# Single replacements in a minibinder for an NYN domain-containing protein

The target is an NYN domain-containing protein from a Gammaproteobacteria bacterium.

Target sequence: MPGLLSWRSTVVREYRPAGAEVALLIDFPWLVRGVESGVDCEGLFRFAGERGKVVAANAYADWDADDLSGHRAALRGLGVEAVQVPGRSDPKREVCMRMAIDAVDLMWTAPQVGVYVVVAADGRLFPALNALRRGGRKVVGMWPAGRWS

Starting minibinder: SISFTKRDPAAVRRFHRLLKRDLDPRRFTVTLDPGGRITVVRNGAALSADDLQEIFDVPNQVPGIWEFEL

Backbone model:
Amino acid sequence: MPGLLSWRSTVVREYRPAGAEVALLIDFPWLVRGVESGVDCEGLFRFAGERGKVVAANAYADWDADDLSGHRAALRGLGVEAVQVPGRSDPKREVCMRMAIDAVDLMWTAPQVGVYVVVAADGRLFPALNALRRGGRKVVGMWPAGRWS
Amino acid sequence: SISFTKRDPAAVRRFHRLLKRDLDPRRFTVTLDPGGRITVVRNGAALSADDLQEIFDVPNQVPGIWEFEL
Repeated sequence: MPGLLSWRSTVVREYRPAGAEVALLIDFPWLVRGVESGVDCEGLFRFAGERGKVVAANAYADWDADDLSGHRAALRGLGVEAVQVPGRSDPKREVCMRMAIDAVDLMWTAPQVGVYVVVAADGRLFPALNALRRGGRKVVGMWPAGRWS
Repeated sequence: SISFTKRDPAAVRRFHRLLKRDLDPRRFTVTLDPGGRITVVRNGAALSADDLQEIFDVPNQVPGIWEFEL
């Protein structure tokens, strides 16, 4: 492989986001309840790690729910924080709101994070994703398509 | 712009057809490259949150996990 790319390719790469570090933000109930192939948090962490050093990794859920609580040990083993959101009348909204707040907050508290890997299926996040892009961060994600949204 | 990929070529072709059917071609340009990456560009503007919602409503017709880049 050549040690340097052509001058044309090099110019394009100069617009990459600042920082090589990665944040991984996961709508966790979606993974358990909405994905037929089952939960693969190790694969998600690897996917994020291919883009740089993962320095923040959060899974958002009401962890008191029976179908979610059993996953906490695996998340801990990966270094993924189990972020508690309220188990209220609209838990999907609570997850989206907390994810959006944390994403924007990370732009201030961890400015070295240049890539945000977002695993979610709720359009209420789109304003936050656009805020990340306006802030010069790259957004990469996984969107579960189907009838459960 | 936003781009989408998936390992299943048939799903990519179906998604491409649905995007071209459902999105207004005056507002959006949809392309599929030889590598199977679909790109949606908002003509003359940056993608708004409403544009993203409209675009993402389309893949709900092609089940599975889609990778996207924004």

All structures and outcomes here are computed rather than measured, and real binding may differ.

## F56W

Binder Phe56, in helix 2, rests against target Phe126 and Trp143. With tryptophan here, the predicted interaction loses much of its starting strength. The new ring meets target Ala121 and Asp122 instead, and the binder shifts. The indole is probably too bulky for the space that phenylalanine fills.

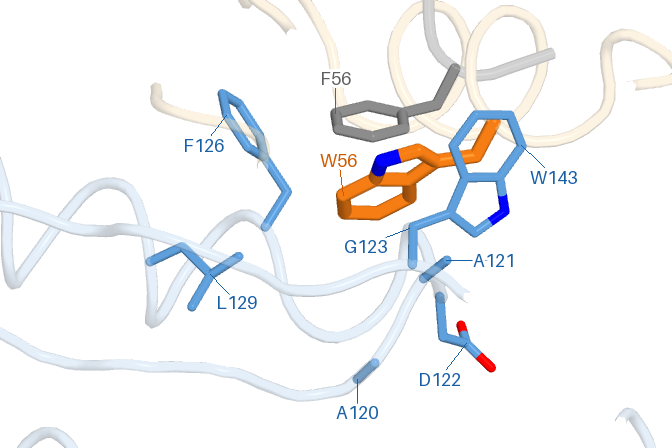
F56W near target Ala121, Asp122, Phe126 and Trp143, with the old side chain gray, the new one orange and target residues blue. The close-ups each come from a single predicted structure, whose polar contacts are dashed; some don't hold up in repeat predictions, and the text doesn't count them.

## L70H

Binder Leu70, in strand 4, touches target Leu129, Arg133 and Val139. In the L70H variant, predicted recognition is essentially intact, and the starting design remains the current lead. Histidine keeps the backbone bond to target Val139 but trades packing there for hydrogen bonds to Asn130 and Arg133, apparently an even exchange.

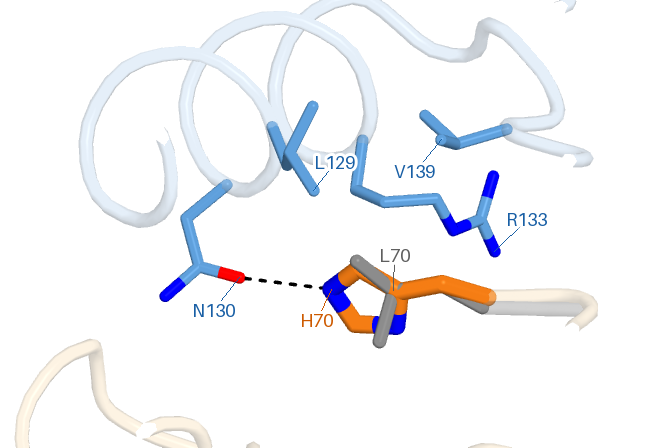
L70H with target Leu129, Asn130, Arg133 and Val139.

## F68H

Binder Phe68, in strand 4, contacts target Leu129, Gly141, Met142 and Trp143, and pairs its backbone with Gly141. The F68H variant is predicted to bind far worse than the current lead. The binder moves, bringing histidine to target Phe126, Asn130 and Arg133. A polar ring probably suits the original hydrophobic site poorly.

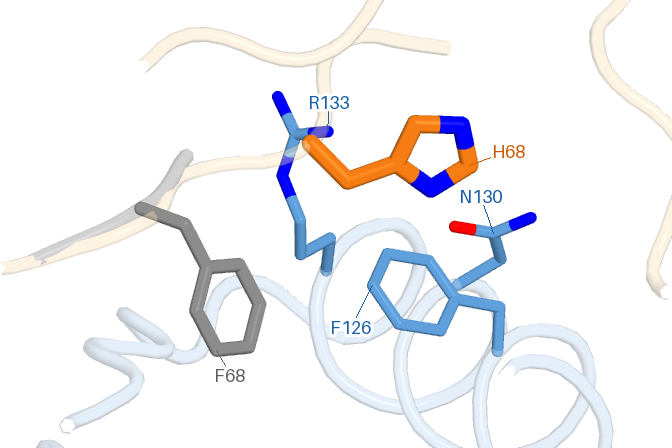
F68H with target Phe126, Asn130 and Arg133, the old binder superimposed on the new pose.

## W66F

Binder Trp66, in strand 4, pairs its backbone with target Trp143. With phenylalanine, the modelled interaction is much weaker than the current lead's. The residue now only grazes target Gly141, Met142 and Trp143, and binder Phe68 and Glu69 lose some packing. Tryptophan may help seat the strand, though the contacts do not show how.

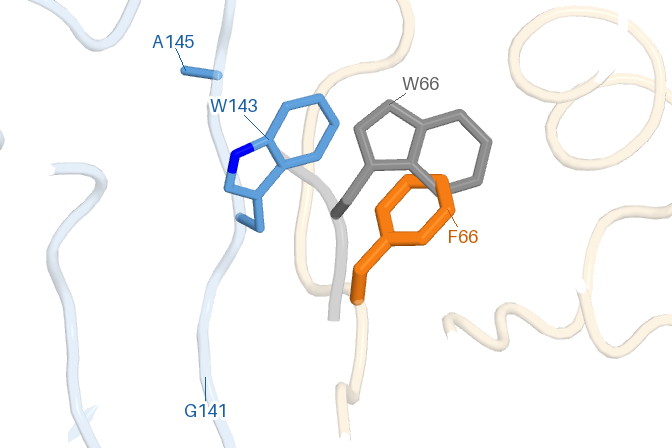
W66F beside target Gly141, Trp143 and Ala145.

## F68W

This replacement enlarges the binder ring lying against target Leu129 and Gly141 through Trp143. Predicted recognition is poorer than in the current lead. Tryptophan keeps those contacts, reaches target Val118 and Val139, and hydrogen-bonds to the Ala120 backbone. However, the binder shifts and gives up contacts with target Phe126, Pro127 and Asn130, so accommodating the ring may cost more than it gains.

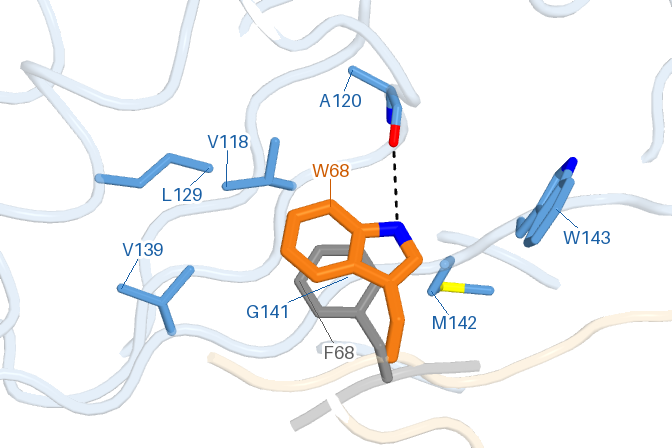
F68W among target Val118, Ala120, Leu129, Val139 and Trp143.

## E67I

Binder Glu67, in strand 4, lies against target Phe47. The E67I variant is predicted to bind better than the current lead and takes its place. Isoleucine keeps that contact and adds target Met142, which binder Phe68 gives up. A branched, strand-favoring hydrocarbon likely suits these nonpolar neighbors better than a carboxylate.

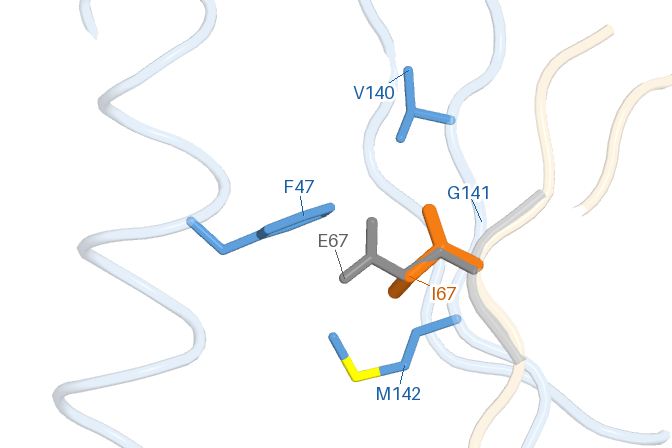
E67I with target Phe47, Val140 and Met142.

## F56L

In the current lead, now carrying E67I, leucine replaces binder Phe56, which touches target Phe126 and Trp143. The computed interaction weakens sharply. Leucine reaches only Trp143, suggesting that phenylalanine has the size and shape to span both target rings.

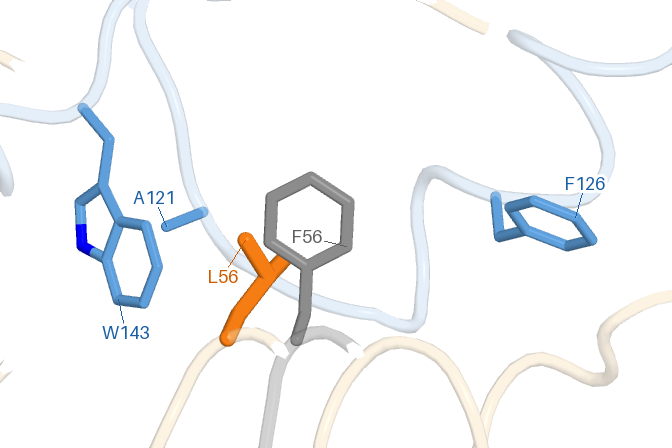
F56L near target Ala121, Phe126 and Trp143.

## I65M

Binder Ile65, in strand 4, contacts target Val35, Met142 and Pro144. In the I65M variant, predicted recognition is about the same, and the current lead stays. Methionine exchanges target Val35 for Trp143 while keeping the others, so this site appears to accept different hydrophobic shapes.

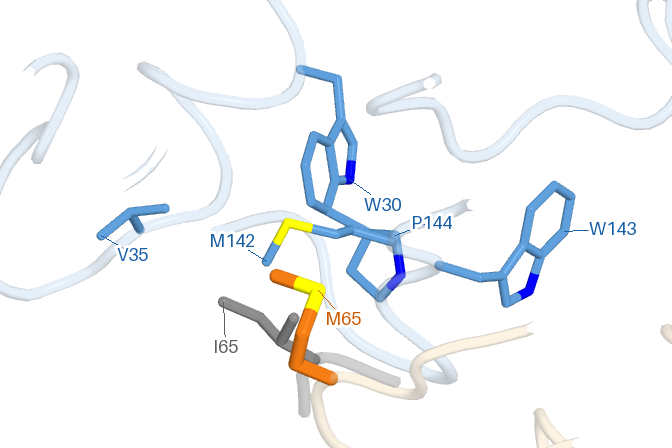
I65M among target Val35, Met142, Trp143 and Pro144.

## L52F

Binder Leu52, in helix 2, leans on target Phe126. The L52F variant is expected to bind far worse than the current lead. The ring adds contact with target Asn130, but binder Leu47 loses its hydrogen bond to that residue, and binder Ala49 and Gln53 lose packing. The extra bulk probably unseats this end of the helix.

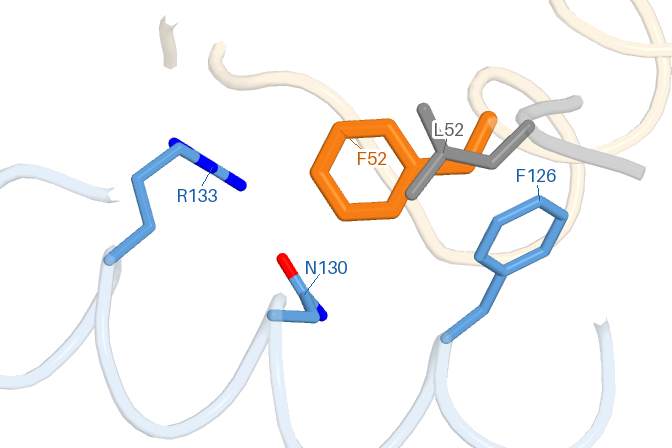
L52F beside target Phe126, Asn130 and Arg133.

## N60S

Binder Asn60, in helix 2, just brushes target Trp143, Ala145 and Gly146. With serine, the predicted interaction loses strength against the current lead. Serine no longer reaches Trp143, and binder Ile65 trades target Pro144 for Trp30. Asparagine's length may matter, although such light contacts offer little evidence.

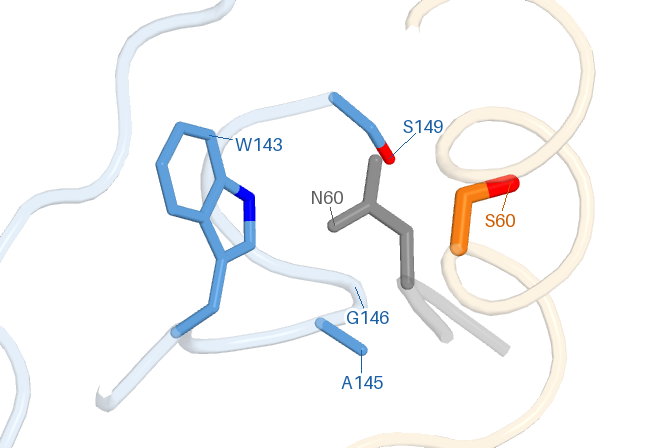
N60S near target Trp143, Ala145 and Gly146.

## P63F

Binder Pro63 sits in a loop, in glancing contact with target Ala145 and Gly146. In the P63F variant, modelled recognition is poorer than in the current lead. The ring only skims target Glu36 and Gly146, although binder Phe56 gains target Trp148. The contacts leave the result unexplained; proline's rigidity may support the loop.

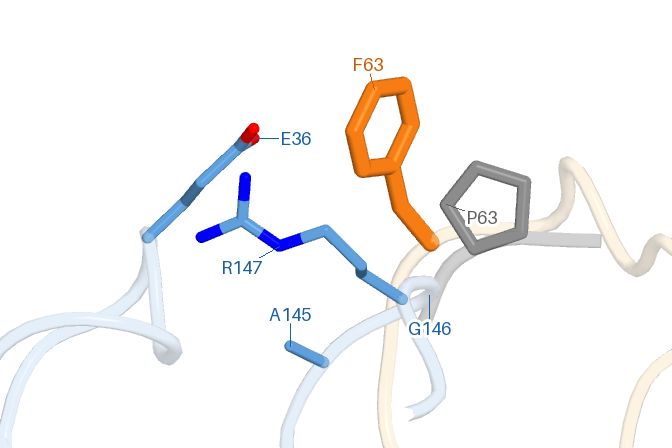
P63F with target Glu36, Ala145 and Gly146.

## I65A

This replacement trims binder Ile65, which packs against target Val35, Met142 and Pro144. The variant is predicted to be a worse binder than the current lead. Alanine scarcely reaches target Trp143, Pro144 and Ala145. Since methionine is tolerated, the position seems to need hydrophobic volume more than one exact shape.

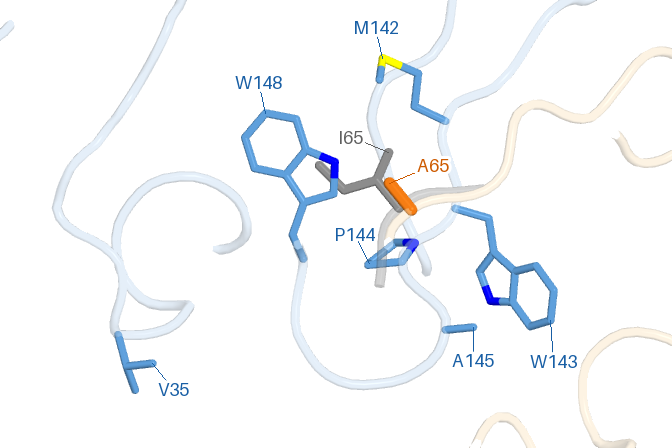
I65A among target Val35, Met142, Trp143 and Pro144.

## L47Y

Binder Leu47, in a loop, hydrogen-bonds through its backbone to target Asn130. With tyrosine, the predicted interaction is far weaker than the current lead's. The bond survives and the ring adds packing against target Arg133, so the contacts do not account for the loss.

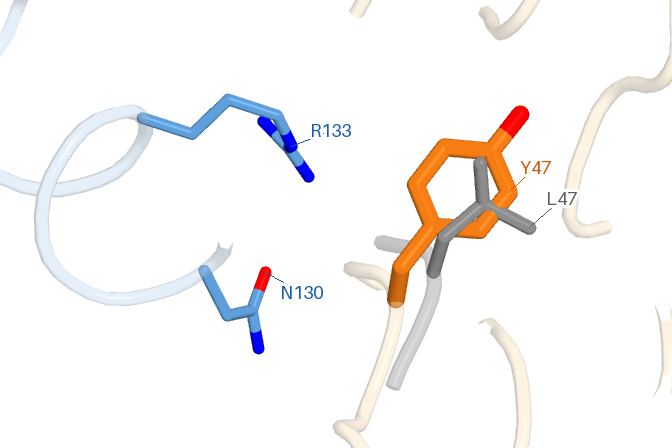
L47Y beside target Asn130 and Arg133.

## E69H

Binder Glu69, in strand 4, rests on target Val140. In the E69H variant, predicted recognition is much poorer than in the current lead. Histidine still touches Val140, but the binder shifts and its Ile65 loses target Pro144. The negative charge may matter, since Glu69 forms a salt bridge with target Lys138 in the starting design.

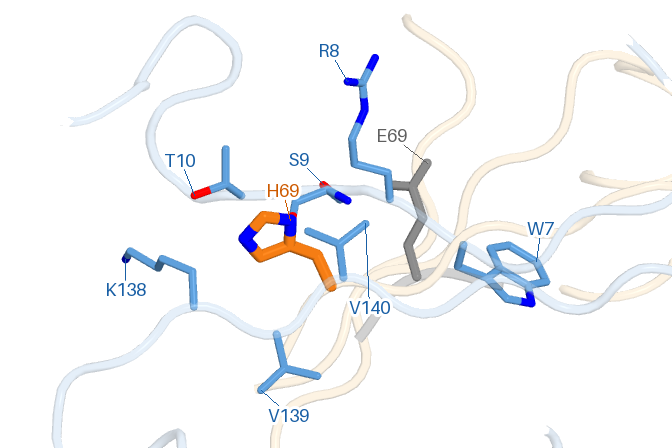
E69H near target Arg8, Lys138 and Val140.

## F68N

Asparagine replaces binder Phe68, which in the current lead contacts target Leu129, Gly141 and Trp143. The variant is predicted to bind far worse. It cannot be placed reliably on the target, so its contacts are unknown. A small polar amide presumably cannot fill this hydrophobic site.

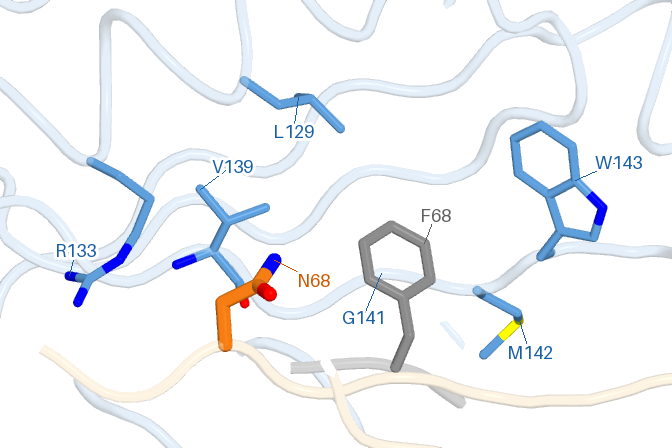
F68N superimposed on the earlier design's pose, with target Leu129, Gly141 and Trp143.

## P59L

Binder Pro59, in helix 2, makes only marginal contact with target Ala145. With leucine, the predicted interaction gains strength over the current lead, and the replacement is kept. Leucine packs against target Trp143 and Ala145. It probably extends the hydrophobic face of the helix, and removing proline may also steady the helix itself.

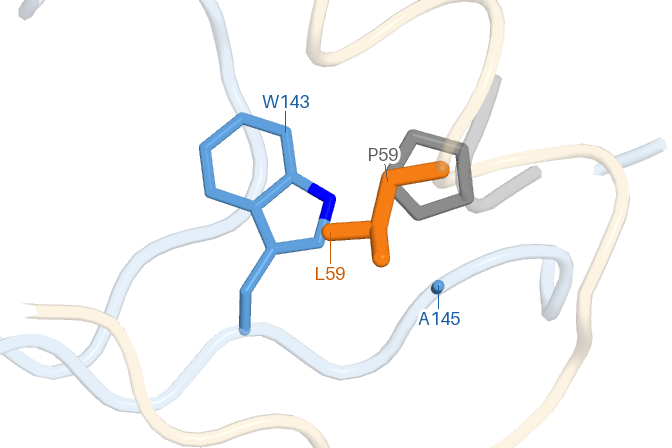
P59L beside target Trp143 and Ala145.

## E67I+P59L

The best design overall carries E67I+P59L. Its interface is modelled with confidence, and it is predicted to bind far better than the starting design.

Final sequence: SISFTKRDPAAVRRFHRLLKRDLDPRRFTVTLDPGGRITVVRNGAALSADDLQEIFDVLNQVPGIWIFEL

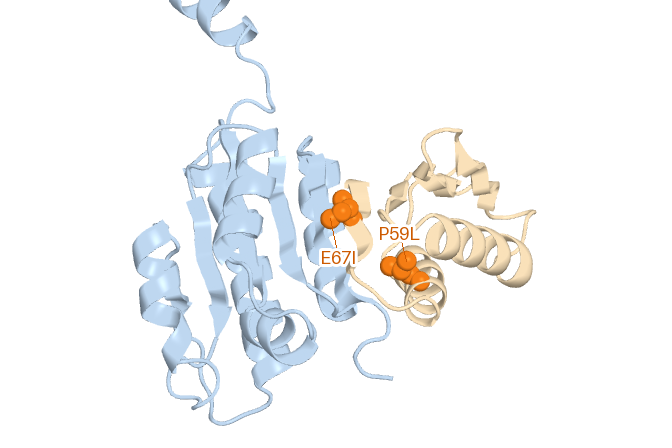
The final complex, with the target pale blue, the binder pale orange and the E67I+P59L side chains as orange spheres.

## What this target wants from a binder

The predictions favor a binder that pairs with the target's strand, using backbone hydrogen bonds from binder Gly64, Trp66, Phe68 and Leu70 to target Ala145, Trp143, Gly141 and Val139, respectively. Along this binder strand they favor a sizable hydrophobic residue at 65, tryptophan at 66, isoleucine at 67, phenylalanine at 68 and glutamate at 69, near target Lys138. Position 70 accepts leucine or histidine.

Alongside it, binder helix 2 covers target Phe126 and Trp143, preferably with Leu52, Phe56 and Leu59, while binder Asn60 hydrogen-bonds to Trp143 in the final model. The predictions disfavor resizing binder Phe56 or Phe68, making 68 polar, shortening 60 or 65, and placing the tested aromatic rings at 47, 52 or 63. They reward aliphatic side chains that add packing beside the existing aromatic anchors without displacing them.